Interviewer: The target is an RNA recognition motif-containing protein from Chitinophaga, possibly just one domain of it.

Target sequence: MKIYVGNLHDKASEKELYNLFATFGMVLLIEIFTSGNGKSSGYGYVYMKDSNDGKSAITKLNNLNFMNQFLNIYEIE

Starting nanobody, numbered sequentially along the chain: QVQLVESGGGLVQAGGSLRLSCTASGRTDGIDQYAWFRQAPGKEREFLATVEIETDDPYYMDSVKGRFTISRDKGKNTVYLQMDSLKPEDTAVYYCTAVNYSDDYRIYWGQGTQVTVSS

Co-folded model of the target and the binder:
């Protein structure tokens, strides 16, 4: 299951994103992208092995205040 | 530091098969997972498949499930992507990756190998 994570703080790391999602199930891979200037909100993808775990993570983590920014999280088909 | 070198790319006719190899060198003891990505011209990079080293457990994205097989040689720090029933849409640069959980889940990337599928 591929999950979009938007409105990431520019200092958010793969480890921090892993820690958020790993409590819901097995995380296969994480990608983080910045805008290239380091000052804009970034985004990332989280790939989870089980779709039900991914849906639970989206439900619980969407709109979470993370590093003073509210996460925008949804499934990518 | 981990270095990854892909090989086995080339030109192949539609319906054909190709086997990519990726050999890891350097600090390979910390690698926990290998993966394959591809990027076609003008498209976002696409995750294809992964294999966990401890369990040898593979995972495939639906776009390649049943056509591609990830495997590895436990003794050689080498991961493979067997690609069968190739289509022109599979034309891309293919990248090998490795993940080290103890190095903050950093992803190491190879330089990529070109696969071209002609009709």
């Amino acid at each position: 299951m591929k999950i979009y994570v938007g409105n990431l703080h520019d200092k958010a790391s793969e480890k921090e994103l892993y820690n958020l999602f790993a409590t819901f199930g097995m995380v296969l891979l994480i990608e983080i992208f910045t805008s290239g200037n380091g000052k804009s909100s970034g985004y990332g993808y989280v790939y989870m092995k089980d779709s039900n775990d991914g849906k639970s993570a989206i439900t619980k983590l969407n709109n979470l205040n993370f590093m003073n920014q509210f996460l925008n999280i949804y499934e990518i088909e | 530091q981990v270095q990854l070198v892909e090989s086995g790319g080339g030109l192949v006719q539609a319906g054909g098969s190709l086997r990519l190899s990726c050999t890891a060198s350097g600090r390979t003891d910390g690698i926990d997972q290998y993966a394959w990505f591809r990027q076609a011209p003008g498209k976002e990079r696409e995750f294809l498949a992964t294999v966990e080293i401890e369990t040898d457990d593979p995972y495939y994205m639906d776009s390649v499930k049943g056509r591609f097989t990830i495997s590895r040689d436990k003794g050689k720090n080498t991961v493979y992507l067997q690609m069968d029933s190739l289509k022109p849409e599979d034309t891309a640069v293919y990248y090998c990756t490795a993940v080290n959980y103890s190095d903050d889940y950093r992803i190491y990337w190879g330089q990529g190998t070109q696969v071209t599928v002609s009709s």

Designer: Every structure and binding effect here is computed, not measured.

Interviewer: The first mutant is D57→E, in the binder's CDR2. What does the aspartate touch?

Designer: We can't tell, because the starting design has no reliable placement on the target. Computed binding stays about level, and the parent is kept. Glutamate offers the same charge with longer reach, but the placement remains uncertain.

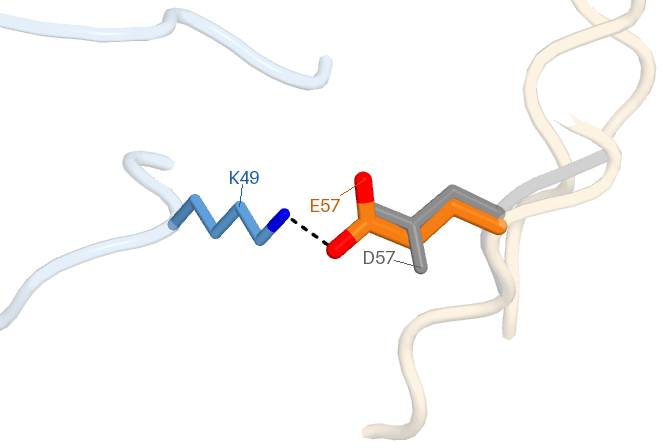
Close-up of D57→E near target K49, with the old side chain gray, the new one orange and target residues blue. Each close-up shows one of several predicted models, with close polar atoms joined by dashes; the text follows the consensus of the predictions, so the two can differ.

Interviewer: What about Y105→T, in CDR3?

Designer: The tyrosine's partners are likewise unknown. The predicted effect is negative, so Y105 stays. Threonine removes a broad aromatic surface, but without a trustworthy pose, no contact explains the drop.

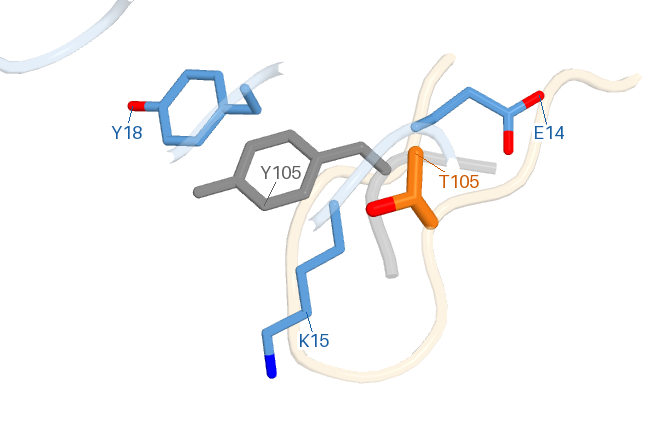
Y105→T, shown with target E14, K15 and Y18.

Interviewer: And Y59→I, back in CDR2?

Designer: Again, I can't assign the tyrosine any contacts. Computed binding goes down, and the swap is dropped. The mutant also lacks a dependable pose, so blaming the missing ring or hydroxyl would be guesswork.

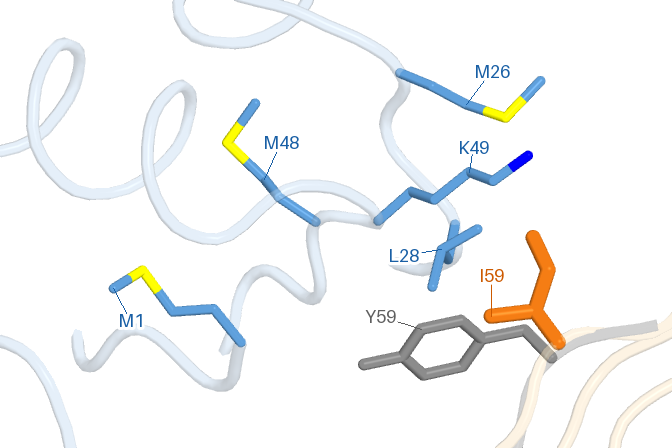
Y59→I, with target M1, M26, L28, M48 and K49.

Interviewer: How does V99→I fare, in CDR3?

Designer: With the parent still unplaced, the valine has no known partner. The predicted effect is positive, and this becomes the parent. A credible pose now appears, with I99 resting against target L29, on a strand. The extra carbon probably improves the fit against that hydrophobic side chain.

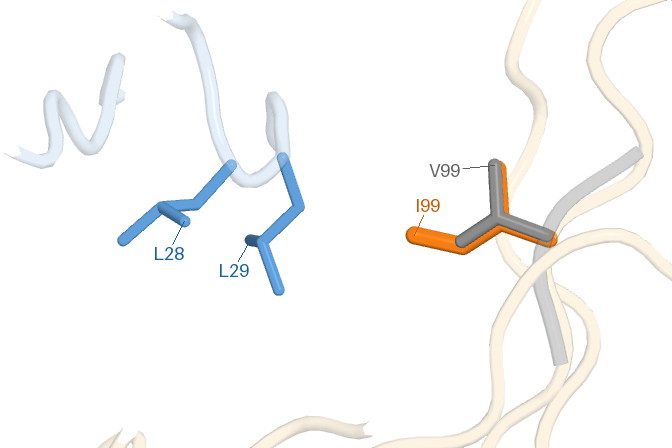
V99→I beside target L28 and L29.

Interviewer: Take Y101→R, in the same loop.

Designer: The tyrosine makes no consistent contact in this parent. Computed binding hardly moves, so the swap isn't kept. R101 lies against target Y18 and hydrogen-bonds to the backbone of target V27. Binder T50 and Y105 also gain packing, while binder D104 loses it with target K15. The added contacts bring no clear net benefit.

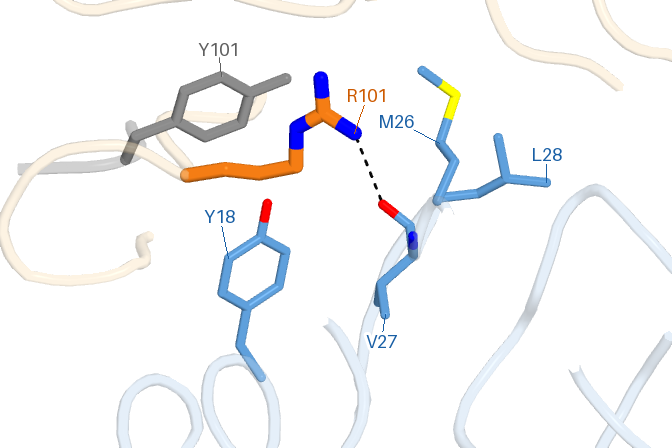
Y101→R, with target Y18, M26, V27 and L28.

Interviewer: Now a pair: D56→G in CDR2 and I107→K in CDR3.

Designer: D56 has no regular partner, and I107 only grazes target L29, I30 and E31. Computed binding goes up, and both swaps enter the parent. G56 stays out of contact. K107 forms a salt bridge with target E14, packs against L29 and hydrogen-bonds to the I30 backbone. Elsewhere, binder E44, M61 and Y101 engage target Y43, Y47 and Y18 respectively, while binder Q33 loses a hydrogen bond. Lysine plausibly suits a spot with both hydrophobic and acidic neighbors, though the glycine may contribute too.

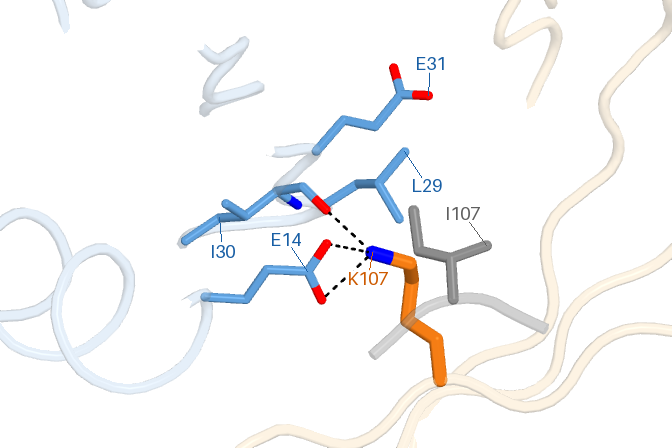
I107→K among target E14, L29, I30 and E31.

Interviewer: What happens with S102→R?

Designer: This CDR3 serine has no lasting contact with the target. The predicted effect is neutral, and the parent stands. Arginine finds no partner either, so its charge presumably just faces solvent.

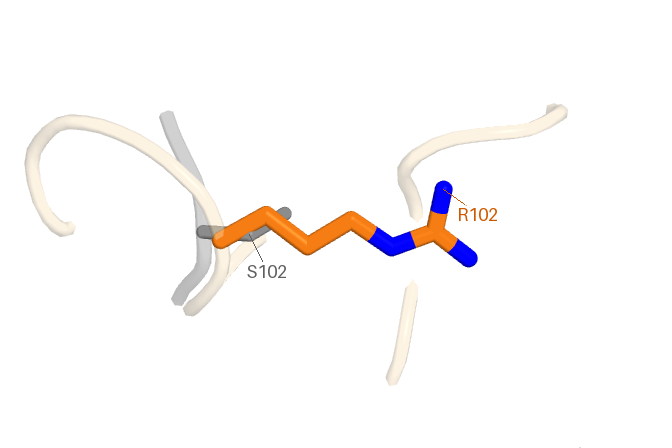
S102→R, with no target residue near enough to draw.

Interviewer: And Y101→P?

Designer: By now the tyrosine packs against target Y18 and L28 and hydrogen-bonds to the backbone of V27 and L28. Computed binding is essentially unchanged, and the parent stays. Proline gives up those contacts, and binder Y105 loses its hold on target E14 and I30, while binder Q33 regains a bond to the target's L28 backbone. The contacts don't explain why so much loss is tolerated.

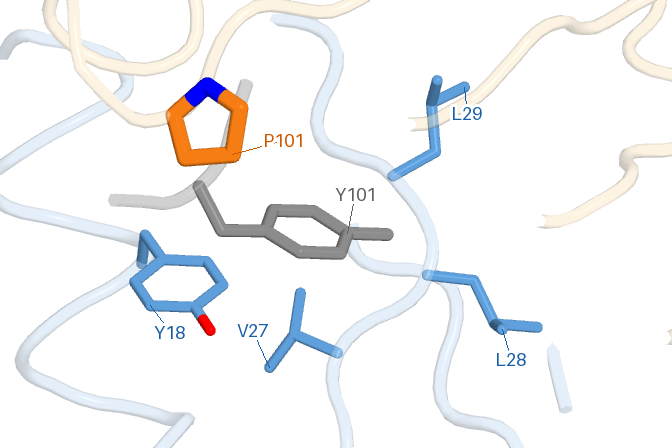
Y101→P, with target Y18, V27, L28 and L29.

Interviewer: What about Y59→F together with K107→R?

Designer: Y59 hydrogen-bonds to the backbone of target M1 and leans on L28. K107 has its salt bridge to target E14 and its contacts with L29 and I30. Computed binding goes down sharply, and the pair is discarded. The mutant has no reliable pose. Phenylalanine lacks the hydroxyl, and arginine presents its charge on a larger, flatter group. Either could matter, so even conservative swaps can be costly together.

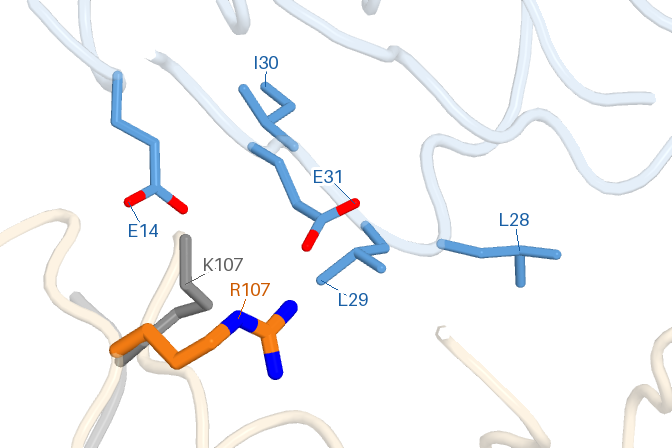
K107→R, with target E14, L28, L29, I30 and E31.

Interviewer: Then T50→Y in CDR2, with Y105→N?

Designer: T50 sits against target L28. Y105 covers target E14, Y18 and I30 and hydrogen-bonds to the I30 backbone. The predicted effect is strongly negative, so neither is kept. Once more, the binder can't be placed with confidence. A ring at 50 might fit poorly, and asparagine at 105 offers little hydrophobic surface, but I can't separate the two.

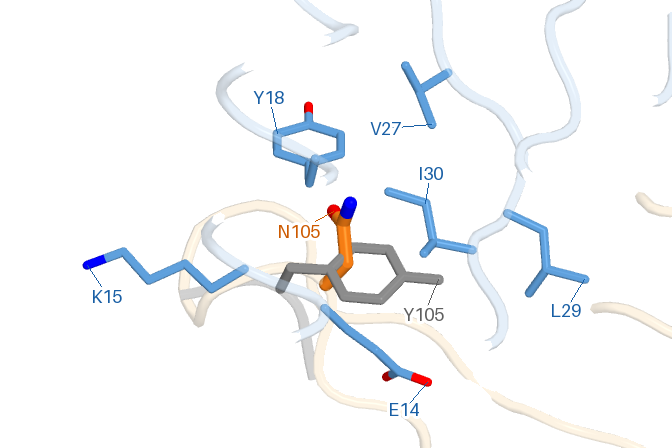
Y105→N laid onto the parent's pose, with target E14, K15, Y18, V27, L29 and I30.

Interviewer: Suppose the only swap is T50→R.

Designer: Threonine's contact is that same target L28. Computed binding holds about steady, and T50 remains. Arginine still packs against the leucine, but brings positive charge near target K49. Binder Q33 gains a bond to the target's L28 backbone, and binder Y105 reaches target K15. Those gains may offset some repulsion.

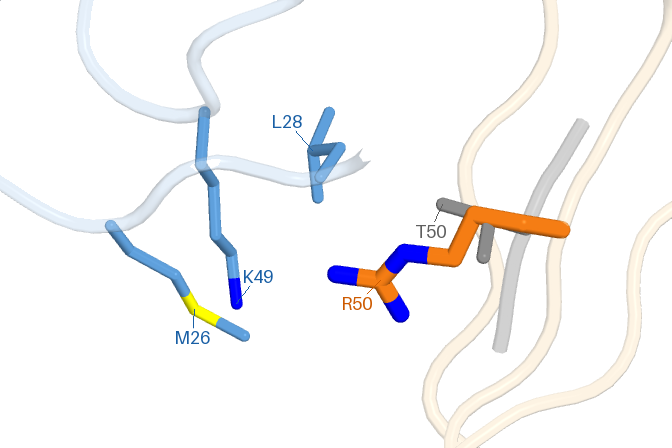
T50→R near target M26, L28 and K49.

Interviewer: How about Q33→A in CDR1, combined with Y101→R?

Designer: Q33 just brushes target M26 and L28, while Y101 has its contacts with target Y18, V27 and L28. The predicted effect is positive, making this the new parent. Yet A33 has no stable contact, and R101 only skims target M26, V27 and L28. Binder Y105 shifts toward target V27, giving up E14 and the I30 backbone bond, and binder D104 loses a salt bridge with target K15. These contacts don't readily explain the gain. Y101→R alone was neutral, but in an older parent, so neither swap gets sole credit.

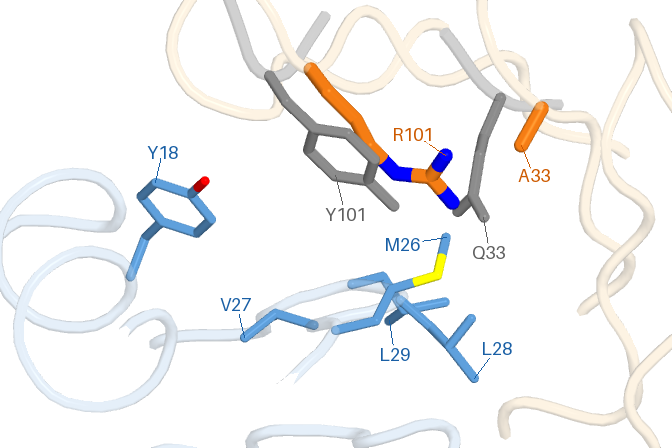
Y101→R and Q33→A, with target Y18, M26, V27, L28 and L29.

Interviewer: What do D57→L and Y105→F do together?

Designer: D57 forms a salt bridge with target K49. Y105 packs against target Y18, V27, L28 and L29 and hydrogen-bonds to the V27 backbone. Computed binding goes down, and the parent is retained. L57 has no consistent partner, and F105 touches only target E14 and Y18. Despite a few new contacts elsewhere, binder Y59 loses its bond to target M1, and binder I99 leaves target L29. Losing the polar links may be the cost, though both swaps remove one.

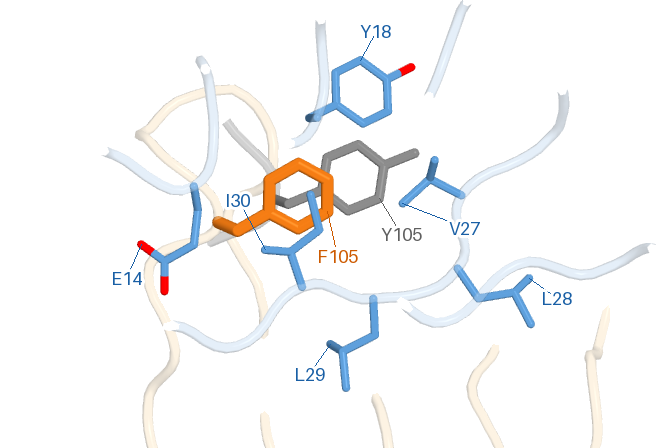
Y105→F, with target E14, Y18, V27, L28, L29 and I30.

Interviewer: And T50→M?

Designer: The threonine still rests on target L28. Here the predicted effect is negative, and the swap is set aside. Methionine keeps that contact, but the binder's D57 salt bridge, Y59 hydrogen bond and D104 packing all disappear, with some new packing forming elsewhere. Length alone is an unlikely cause, since arginine was tolerated in an earlier parent. Methionine may instead nudge the neighboring CDR2 residues out of position.

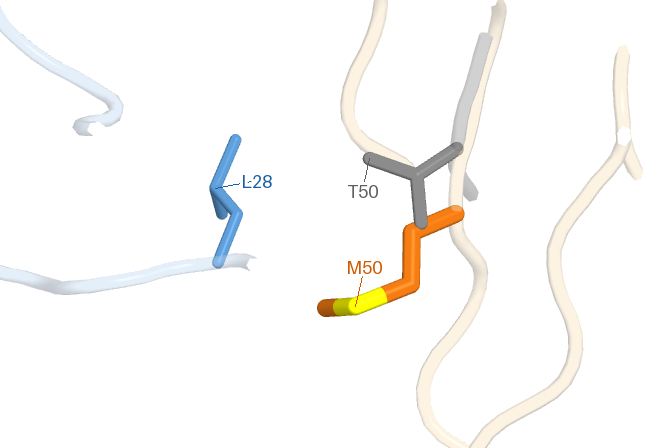
T50→M beside target L28.

Interviewer: What does Y59→V do?

Designer: The tyrosine bonds to the target's M1 backbone and packs against L28 and K49. Down goes computed binding, so Y59 stays. Valine preserves both packing contacts but loses the hydrogen bond. That suggests the hydroxyl matters, which fits the earlier isoleucine result and the pair containing phenylalanine.

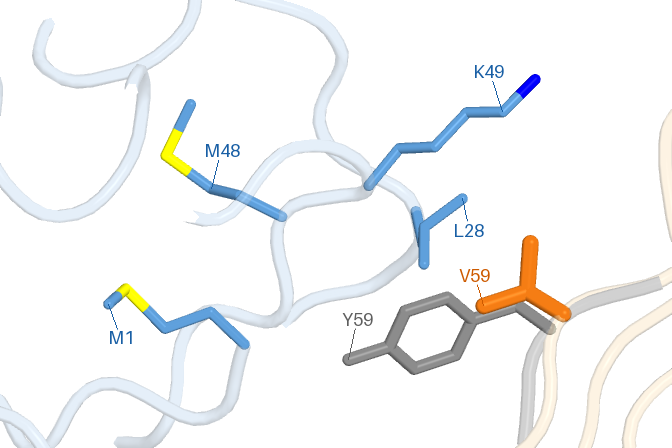
Y59→V, with target M1, L28, M48 and K49.

Interviewer: How does Y105→I compare with the parent?

Designer: The tyrosine spans target Y18, V27, L28 and L29, with its bond to the V27 backbone. The predicted effect is negligible, and the parent carries on. Isoleucine touches only target Y18, while binder E52 picks up target M26. A sizeable hydrophobic group may be enough here, whereas the smaller, polar threonine lowered predicted binding in the starting design.

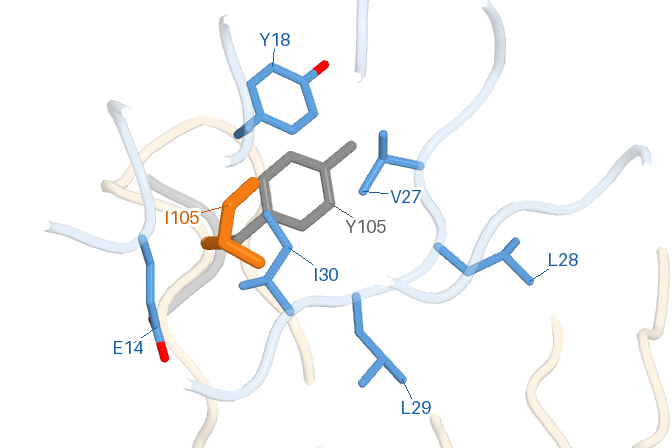
Y105→I, with target E14, Y18, V27, L28, L29 and I30.

Interviewer: What about D57→G?

Designer: The aspartate is paired with target K49. Computed binding goes down, and D57 is kept. Glycine makes no steady contact, and binder T50, Y59 and D104 each lose one, despite new packing elsewhere. The salt bridge probably helps hold CDR2 in place. That fits the drop in the mutant carrying leucine and the neutral result with glutamate, although that early mutant had no reliable pose.

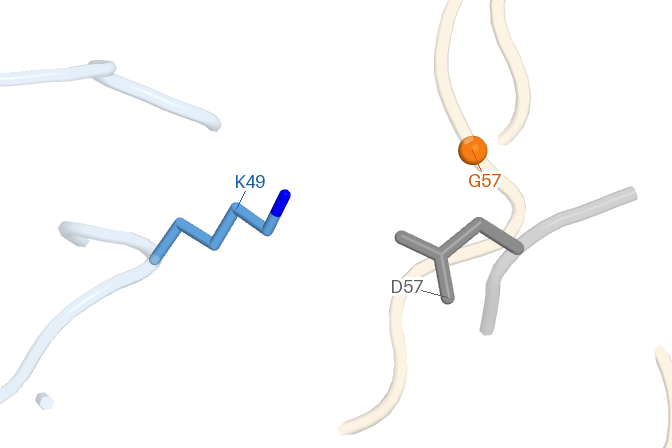
D57→G near target K49.

Interviewer: And R106→Y, in CDR3?

Designer: The arginine has no persistent contact with the target. The predicted effect is positive, and the swap joins the parent. Tyrosine has no direct partner either. However, binder R101 now packs against target Y18 and bonds to the V27 backbone, binder Y105 leaves V27, and binder E44 gains target F33. The benefit may be indirect, through the loop's shape or reduced positive charge.

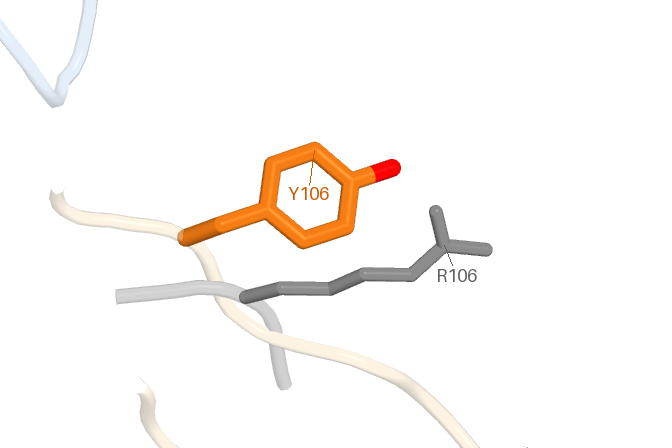
R106→Y, with no target residue close enough to show.

Interviewer: Which design comes out best overall?

Designer: That one, carrying Q33→A, D56→G, V99→I, Y101→R, R106→Y and I107→K. Its predicted binding is far better than the start's, and its modeled interface is moderately confident.

Final sequence: QVQLVESGGGLVQAGGSLRLSCTASGRTDGIDAYAWFRQAPGKEREFLATVEIETGDPYYMDSVKGRFTISRDKGKNTVYLQMDSLKPEDTAVYYCTAINRSDDYYKYWGQGTQVTVSS

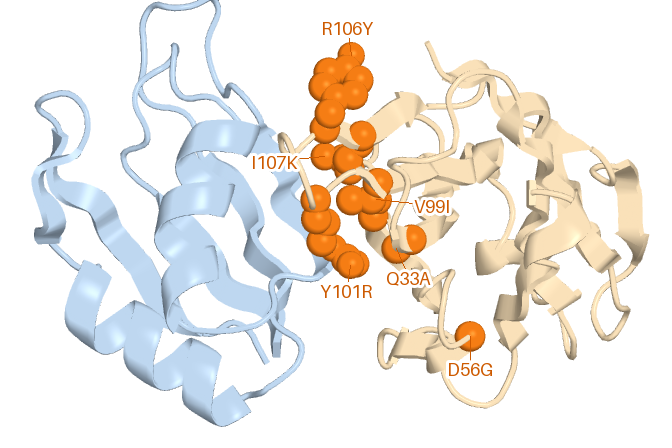
The whole final complex, with the target pale blue, the binder pale orange and side chains that differ from the start as orange spheres.

Interviewer: So what does this target want from a binder?

Designer: The predictions favor hydrophobic cover for the target's L28 and L29 strand, supplied by binder F37, F47, T50, Y59 and I99. The framework extends the interface, with binder E44 hydrogen-bonding to target Y43 and Y45, and binder M61 against target K2 and Y47, though no swaps tested the framework.

Around that core, they favor complementary charges: binder D57 opposite target K49, binder K107 opposite target E14, and binder D104 opposite target K15. Tyrosine is preferred at binder 59, probably for its bond to the target's M1 backbone. Binder 105 suits a large hydrophobic side chain against the helix bearing target Y18. Binder 101 is more forgiving, though its arginine ends up bonded to the target's V27 and L28 backbone. Away from direct contact, tyrosine at binder 106 is favored.

On the binder, the predictions argue against removing the acid at 57, replacing the tyrosine at 59, or putting methionine at 50 or a small polar residue at 105. The pairs Y59→F with K107→R, and T50→Y with Y105→N, are the ones most to avoid.